# Mutating a minibinder against a Streptomyces R3H domain-containing protein

The starting design was an 86-residue, three-helix minibinder modelled against an R3H domain-containing protein from Streptomyces, possibly a single domain of it.

Target: MEPVRRSAAARIEIDLPDAGQTVLTPLTGEEELRARAAFLDHLTGELGRAAEVRFPAYTPEERLRLHALAEPLSARLGTPVRAETREVTAVWFVRAS

Starting design: MLSEEELIEKAAQIAYEEVVKFLEEIKRTGDLENIDERKREMVLKYMELEREEMKKNGVPPENIPLLLNLARKKSLKMVKKYLEEQ

Co-folded model of the target and the binder:
């Protein structure tokens, strides 16, 4: 590990600040339900393998969609799952046990 | 027509290339002015490119958000490795 290898570029976090209220992937109500199911299936698998999962999210819409998953994830896993905003570029899912 | 895994990999590569170009330009210029805005613009650009690639390969609109997120997770790992190798 080089003592002075950190450049300005190396210190830049790649995750993005909030992109405002821009809707990047507009979906119909039915498409939203199917998208929600796809996210649930994926995150259930990830939370079965790890107690904490970081999921990058760059827009308010992306973050809202992810935050709404905590309750159904808790139900599927049989243990509390919290969705947390620690930095504005991601949502963290934390499973008890 | 690419498989889902091949498409995730291609989208991740698109993002990776744009991030590396961005980082190399900053390393070359040392210019950090408006860096948060410039980062946002760069990411929105590559997400648009990724979305277009998914549409071209017939991905239904409801599946695009998850695939964009999976590609993003993969590209962030690729960028992390790039930075470790600097």
């Amino acid at each position: 590990m080089e003592p002075v290898r950190r450049s300005a570029a190396a210190r830049i976090e790649i995750d993005l600040p909030d992109a405002g209220q821009t809707v990047l992937t507009p979906l119909t109500g039915e498409e939203e339900l199917r998208a929600r199911a796809a996210f649930l299936d994926h995150l259930t698998g990830e939370l079965g393998r790890a107690a904490e999962v970081r999921f990058p999210a760059y827009t308010p819409e992306e973050r809202l969609r992810l935050h709404a998953l905590a309750e159904p994830l808790s139900a599927r896993l049989g243990t509390p799952v919290r969705a947390e905003t620690r930095e504005v570029t991601a949502v963290w899912f934390v499973r008890a046990s | 027509m690419l498989s889902e895994e091949e498409l995730i990999e291609k989208a991740a590569q698109i993002a990776y290339e744009e991030v590396v170009k961005f980082l190399e330009e900053i390393k070359r210029t040392g210019d950090l002015e408006n860096i948060d805005e410039r980062k946002r613009e760069m990411v929105l650009k590559y997400m648009e490119l990724e979305r277009e690639e998914m549409k071209k390969n017939g991905v239904p609109p409801e599946n695009i958000p998850l695939l964009l997120n999976l590609a993003r997770k993969k590209s962030l790992k690729m960028v992390k490795k790039y930075l470790e190798e600097q």

The binder's first helix lay against the target's helix around Ala9 and Ile12. Its second followed the target's loop residues from Asp15 to Leu24, and its third ran from target Glu31 past Phe39 and His42 to the strand bearing Phe55 and Pro56. All structures and binding changes here were computed, and none was measured at the bench.

## R51L

Binder Arg51, in helix 2, lay against target Leu24 and hydrogen-bonded to its backbone. Changing it to leucine was predicted to be very harmful. The variant could not be placed reliably on the target. Leucine's side chain cannot donate a hydrogen bond, so an anchor may have been lost.

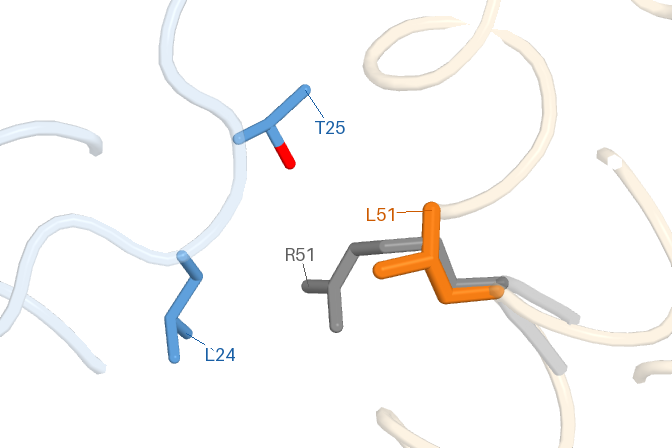
R51L beside target Leu24 and Thr25, with the variant laid onto the earlier pose (old side chain gray, new orange, target residues blue). Throughout, dashed lines are the polar contacts of just the one model drawn; only those that persist from model to model count as bonds in the text.

## P65V

In helix 3, binder Pro65 rested on target Thr25 and Phe39. With valine there, the design came out behind in the prediction, and its position on the target became uncertain. Proline's compact ring may fit this spot better than a branched side chain.

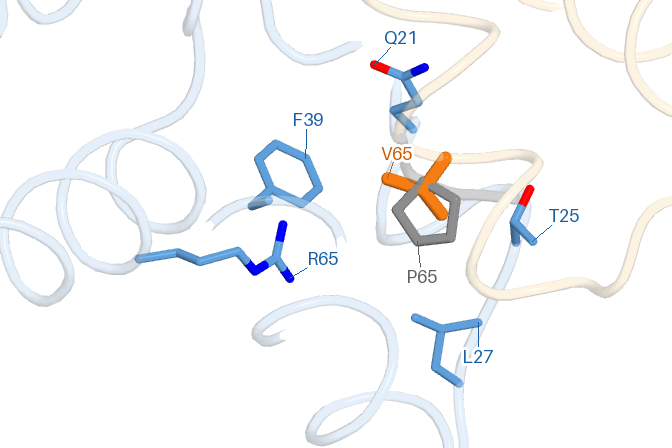
P65V with target Gln21, Thr25, Leu27, Phe39 and Arg65.

## L76E

Binder Leu76, farther along helix 3, made nonpolar contacts with target Ile14 and Pro56. The modelled interface improved greatly with glutamate, and this variant became the running best. Glu76 still met target Pro56, while adding a salt bridge to Arg54 and a hydrogen bond to Tyr58. These polar partners, which leucine could not satisfy, apparently outweighed the nearby negative charge of target Asp15.

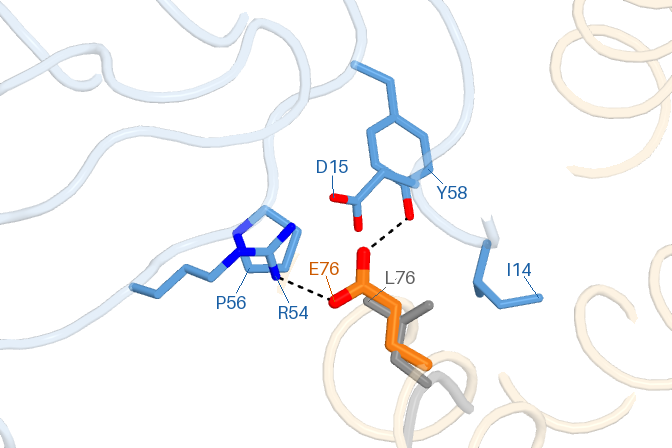
L76E among target Ile14, Asp15, Arg54, Pro56 and Tyr58.

## E76R

This mutation reversed the charge of binder Glu76, the partner of target Arg54 and Tyr58. It was expected to reduce affinity sharply, so glutamate stayed. Arg76 lost the salt bridge and hydrogen bond and placed a positive charge near target Arg54. Together, leucine, glutamate and arginine suggested that charge complementarity matters here.

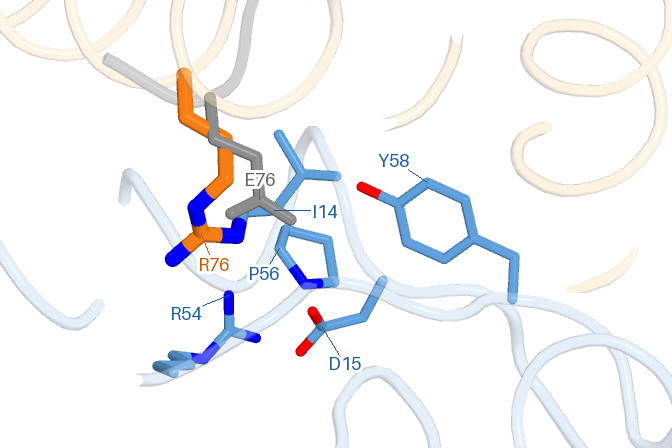
E76R with target Ile14, Asp15, Arg54, Pro56 and Tyr58.

## L44M

Binder Leu44, in helix 2, touched target Ala19 and Leu24. Methionine was predicted to be harmless but offered no gain, and was not kept. It reached only target Leu24, suggesting that either nonpolar side chain could serve against this loop.

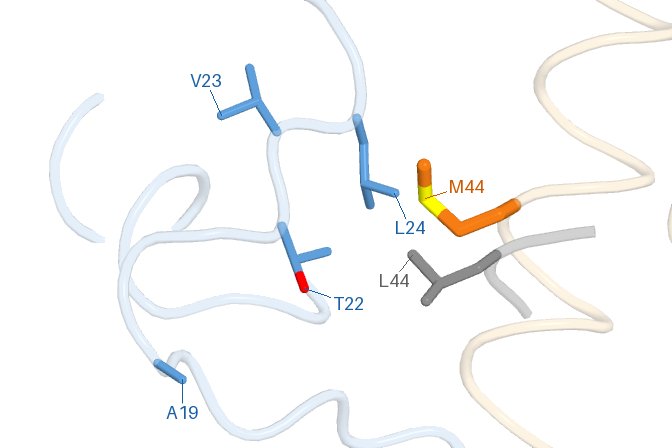
L44M near target Ala19, Thr22, Val23 and Leu24.

## L70T

On helix 3, binder Leu70 sat against target His42 and Phe55. Substituting threonine left the prediction essentially level, and leucine was retained. The smaller Thr70 only grazed both rings, while binder Met47 picked up target Thr59. Close packing at position 70 seemed dispensable.

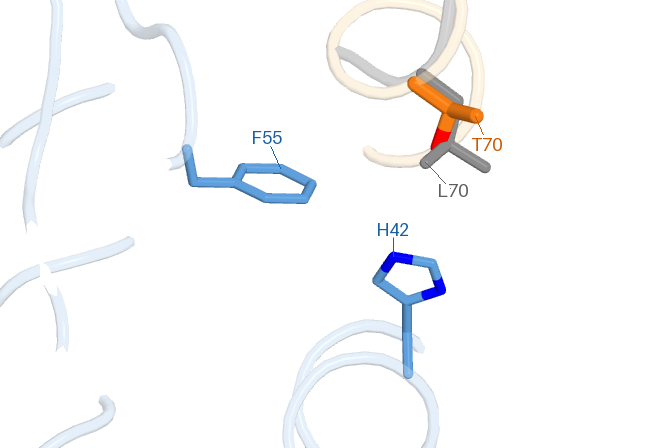
L70T facing target His42 and Phe55.

## V43I and K73R

Binder Val43, in helix 2, contacted target Leu16 and Tyr58. Binder Lys73, in helix 3, formed a salt bridge with target Glu46 and lay across Phe55 and Pro56. Together the mutations were predicted to stabilize the complex, and both entered the running best.

Ile43 extended its contacts to target Ile14 and Asp15. Arg73 preserved lysine's interactions and added a hydrogen bond to the backbone of target Arg54. Isoleucine's extra carbon or arginine's additional hydrogen-bond donors could each have helped, but neither mutation was tried alone.

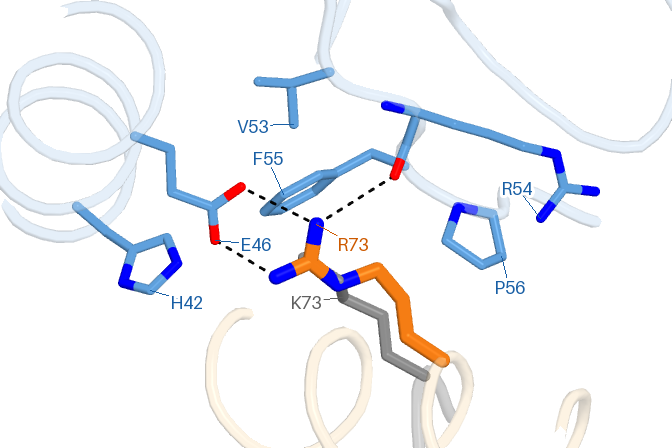
K73R with target His42, Glu46, Val53, Arg54, Phe55 and Pro56.

## V19S

Binder Val19, in helix 1, touched target Ile14. Serine made no appreciable difference to predicted affinity and was not adopted. Ser19 merely brushed target Ile12, so the original nonpolar contact probably contributed little. Binder Arg73 also lost its backbone hydrogen bond, without an evident penalty.

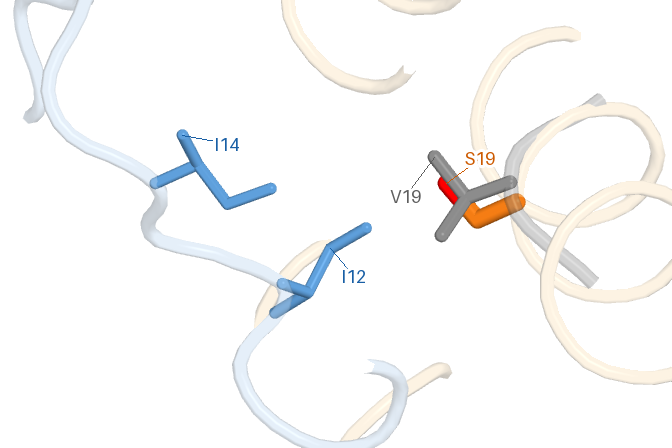
V19S near target Ile12 and Ile14.

## P60L

Binder Pro60, in the loop before helix 3, had no lasting contact with the target. The leucine variant came out even in the prediction, and proline stayed. Leu60 found no partner either, consistent with a position outside the interface.

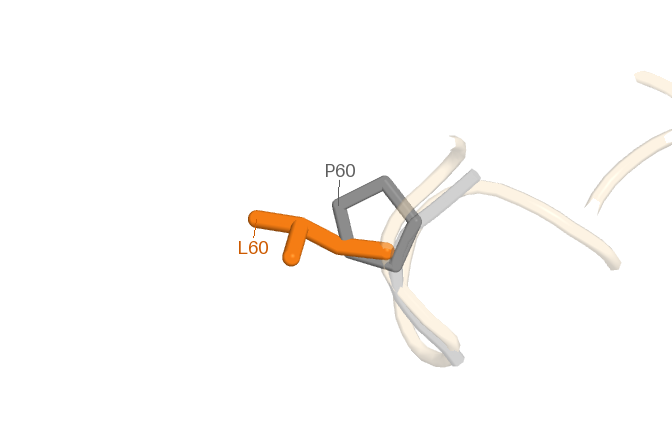
P60L, with no target residue close enough to be drawn.

## R72V

Binder Arg72, in helix 3, lay on target Pro56 and Tyr58 and formed a salt bridge with target Glu62. Valine was expected to enhance affinity and was carried forward in the running best.

Val72 gave up the salt bridge but retained both packing partners. Elsewhere, binder Arg40 shifted from target Leu16 to Pro17 and Asp18. A short nonpolar side chain may cover the two rings at less cost than a long, flexible, charged one, although the contacts alone did not explain the gain.

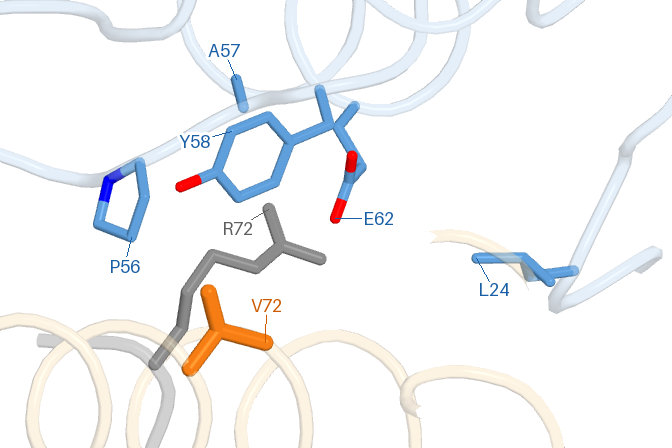
R72V with target Leu24, Pro56, Ala57, Tyr58 and Glu62.

## L49F and N69T

Binder Leu49, in helix 2, had no regular target partner, whereas binder Asn69, in helix 3, touched target Phe55. The pair of mutations was predicted to be neutral and was set aside. Phe49 stayed out of contact, and Thr69 met target Phe55 and Pro56. The binder shifted, its Arg40 gaining a hydrogen bond to the backbone of target Tyr58 as contacts with target Ile12 disappeared. Gains and losses may have cancelled.

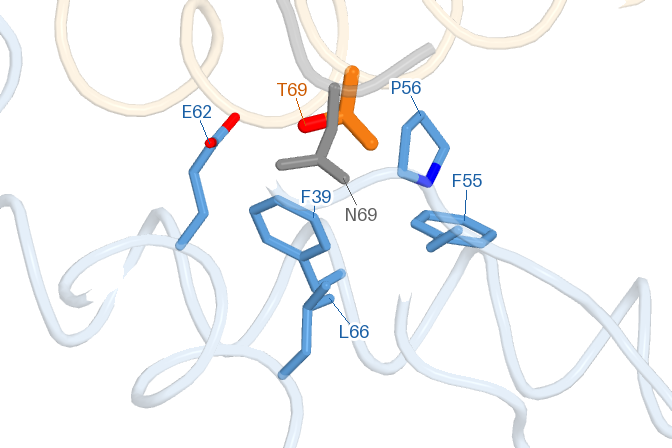
N69T with target Phe39, Phe55, Pro56, Glu62 and Leu66.

## Y46I

Binder Tyr46, in helix 2, only skimmed target Tyr58. With isoleucine the modelled interface neither improved nor deteriorated, so tyrosine remained. Ile46 made no persistent contact, suggesting that the ring had added little. The salt bridge between binder Lys39 and target Asp15 also disappeared without apparent cost.

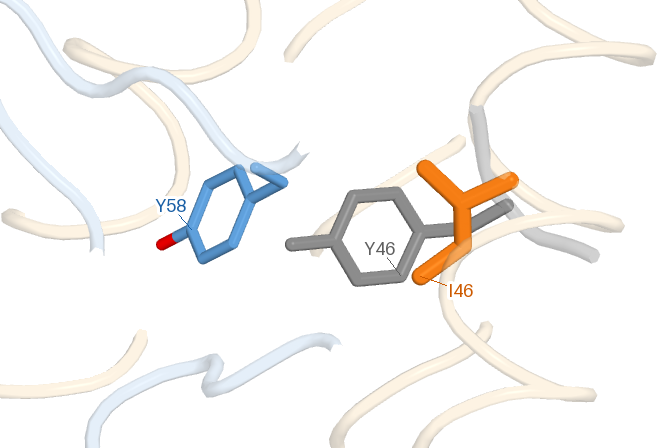
Y46I beside target Tyr58.

## L32I

In the loop after helix 1, binder Leu32 lightly touched target Val4 and Ala8. Isoleucine left expected affinity about the same and was not kept. It lost even those faint contacts, which were probably too peripheral to matter.

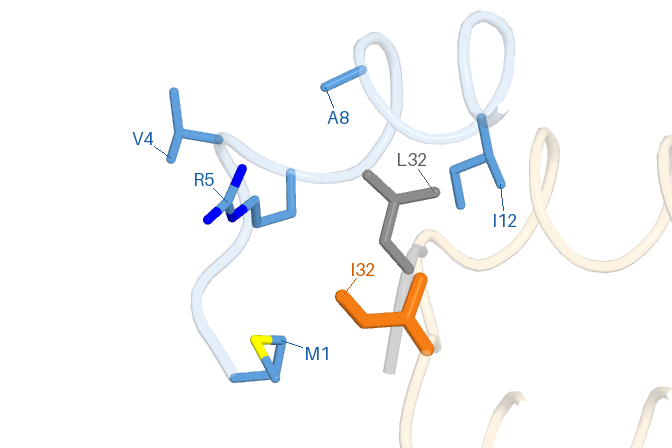
L32I near target Met1, Val4, Arg5, Ala8 and Ile12.

## E37K and E48A

Both binder glutamates sat in helix 2, Glu37 without a consistent target partner and Glu48 just reaching target Leu24. The double mutation was predicted to be harmless, with no advantage, and the running best stood. Neither Lys37 nor Ala48 engaged the target, which may explain why making the binder more positive here had so little effect.

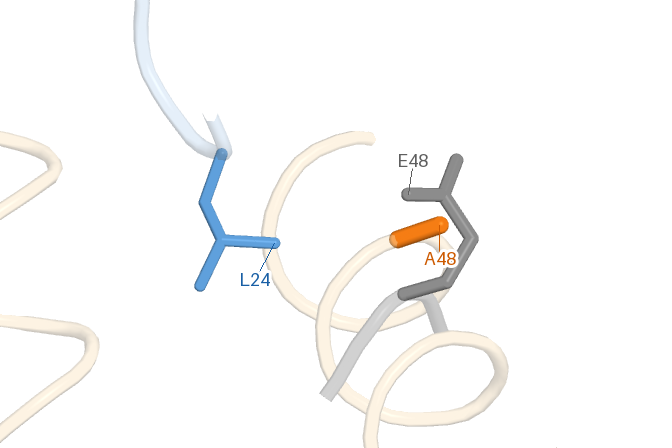
E48A beside target Leu24.

## R73Y

Binder Arg73 paired with target Glu46, hydrogen-bonded to the backbone of Arg54 and covered Phe55 and Pro56. The tyrosine variant came out far behind in the prediction and was dropped. Tyr73 held on to target Pro56 alone. Both lysine and arginine had reached target Glu46, so a long, positively charged side chain was probably what this site required.

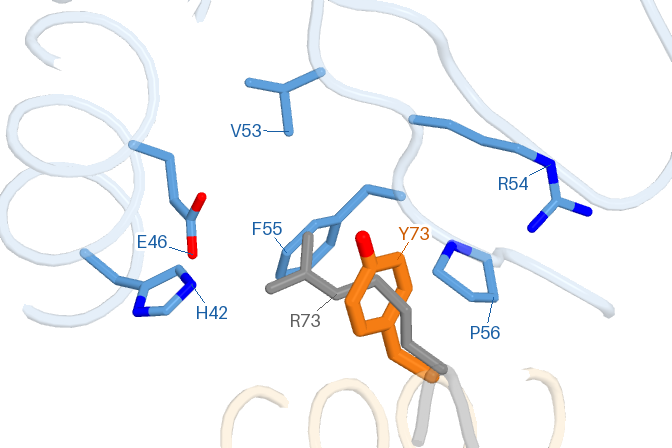
R73Y among target His42, Glu46, Val53, Arg54, Phe55 and Pro56.

## L70F

Binder Leu70, still against target His42 and Phe55, was changed to phenylalanine. This was predicted to destabilize the complex, and leucine stayed. Phe70 touched only target His42, binder Arg73 lost its backbone hydrogen bond, and the binder's C-terminal end gained contacts with target Arg6 and Ala10. Since threonine had been tolerated earlier with little contact, excess bulk seemed a likelier cause than lost packing.

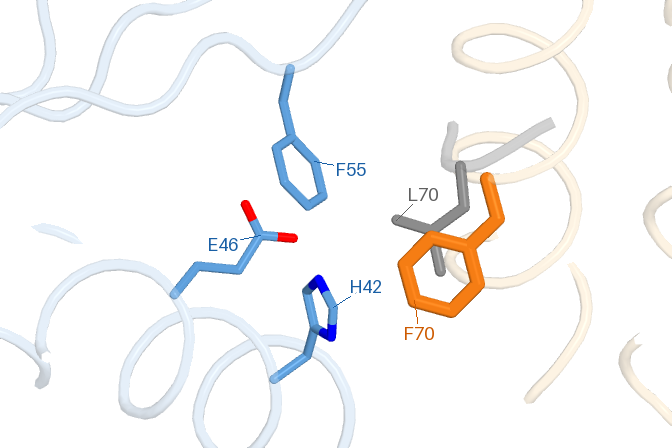
L70F with target His42, Glu46 and Phe55.

## P60L, with Val72 present

Binder Pro60, still clear of the target, was again replaced by leucine. Predicted affinity was practically unchanged, and the mutation was not retained. Leu60 remained unengaged, and small contact changes along the binder's first two helices had no evident consequence.

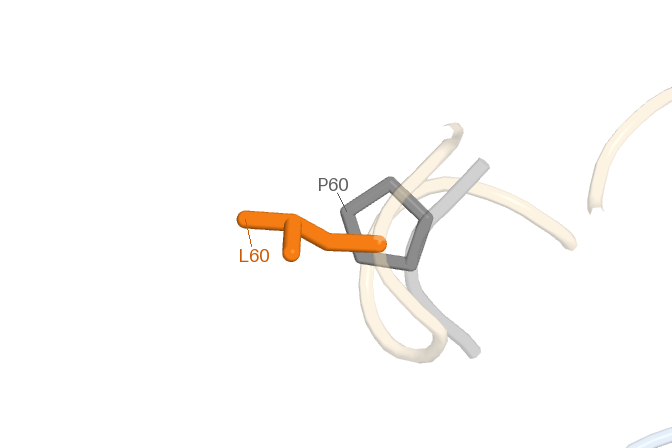
P60L, with no target residue near enough to show.

## K39Q and R51Y

In helix 2, binder Lys39 touched target Arg11 and Ile12, hydrogen-bonded to the Arg11 backbone and formed a salt bridge with Asp15. Binder Arg51 held the backbone of target Leu24. With both mutated, the modelled interface deteriorated severely, and the variant was discarded.

The binder adopted a different pose, with Gln39 touching target Pro60 and hydrogen-bonding to target Arg63 and the Tyr58 backbone. Tyr51 had no stable partner. The two effects could not be separated, although the result with R51L made the loss of arginine a plausible contributor.

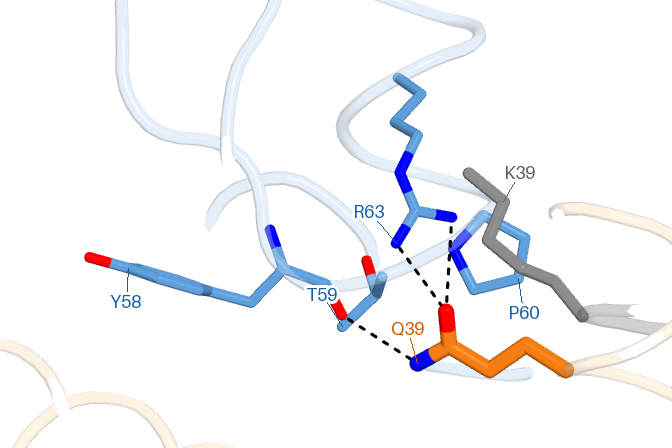
K39Q with target Tyr58, Thr59, Pro60 and Arg63, the old binder laid onto the new pose.

## The overall best design

The best design carried V43I, R72V, K73R and L76E. It came out far ahead of the start in the prediction, with a confidently modelled interface.

Final design: MLSEEELIEKAAQIAYEEVVKFLEEIKRTGDLENIDERKREMILKYMELEREEMKKNGVPPENIPLLLNLAVRKSEKMVKKYLEEQ

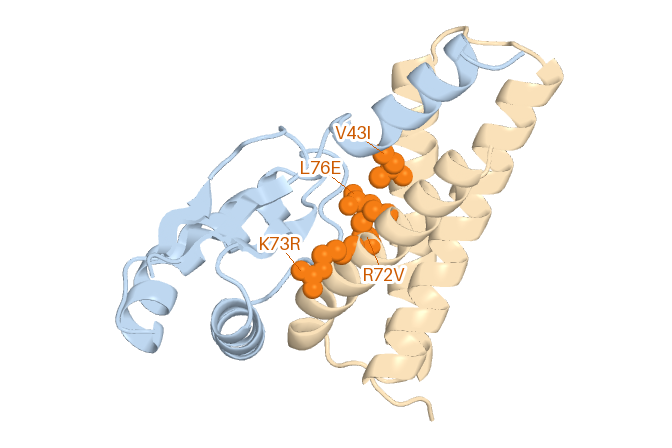
The final complex, with the target pale blue, the binder pale orange and side chains that differ from the start as orange spheres.

## What the predictions favor

The predictions favor a helix 3 matched to the target's surface from Arg54 to Tyr58. Binder position 76 did best with glutamate, facing target Arg54 and Tyr58. Position 73 called for a long, positive side chain reaching target Glu46, and position 72 preferred nonpolar valine to arginine over target Pro56 and Tyr58.

They also favor keeping binder Arg51 at the backbone of target Leu24 and binder Pro65 against target Thr25 and Phe39. Nonpolar binder residues at 43, 44 and 47 covered target Pro17, Thr22, Leu24 and Tyr58, though the individual value of Ile43 remained unresolved.

The binder changes to avoid, by these predictions, are a positive charge at 76, aromatic rings at 70 or 73, valine at 65, leucine at 51 and the pairing of K39Q with R51Y. Binder positions 19, 32, 37, 46, 48, 49 and 60 tolerated the substitutions tried, without any predicted gain.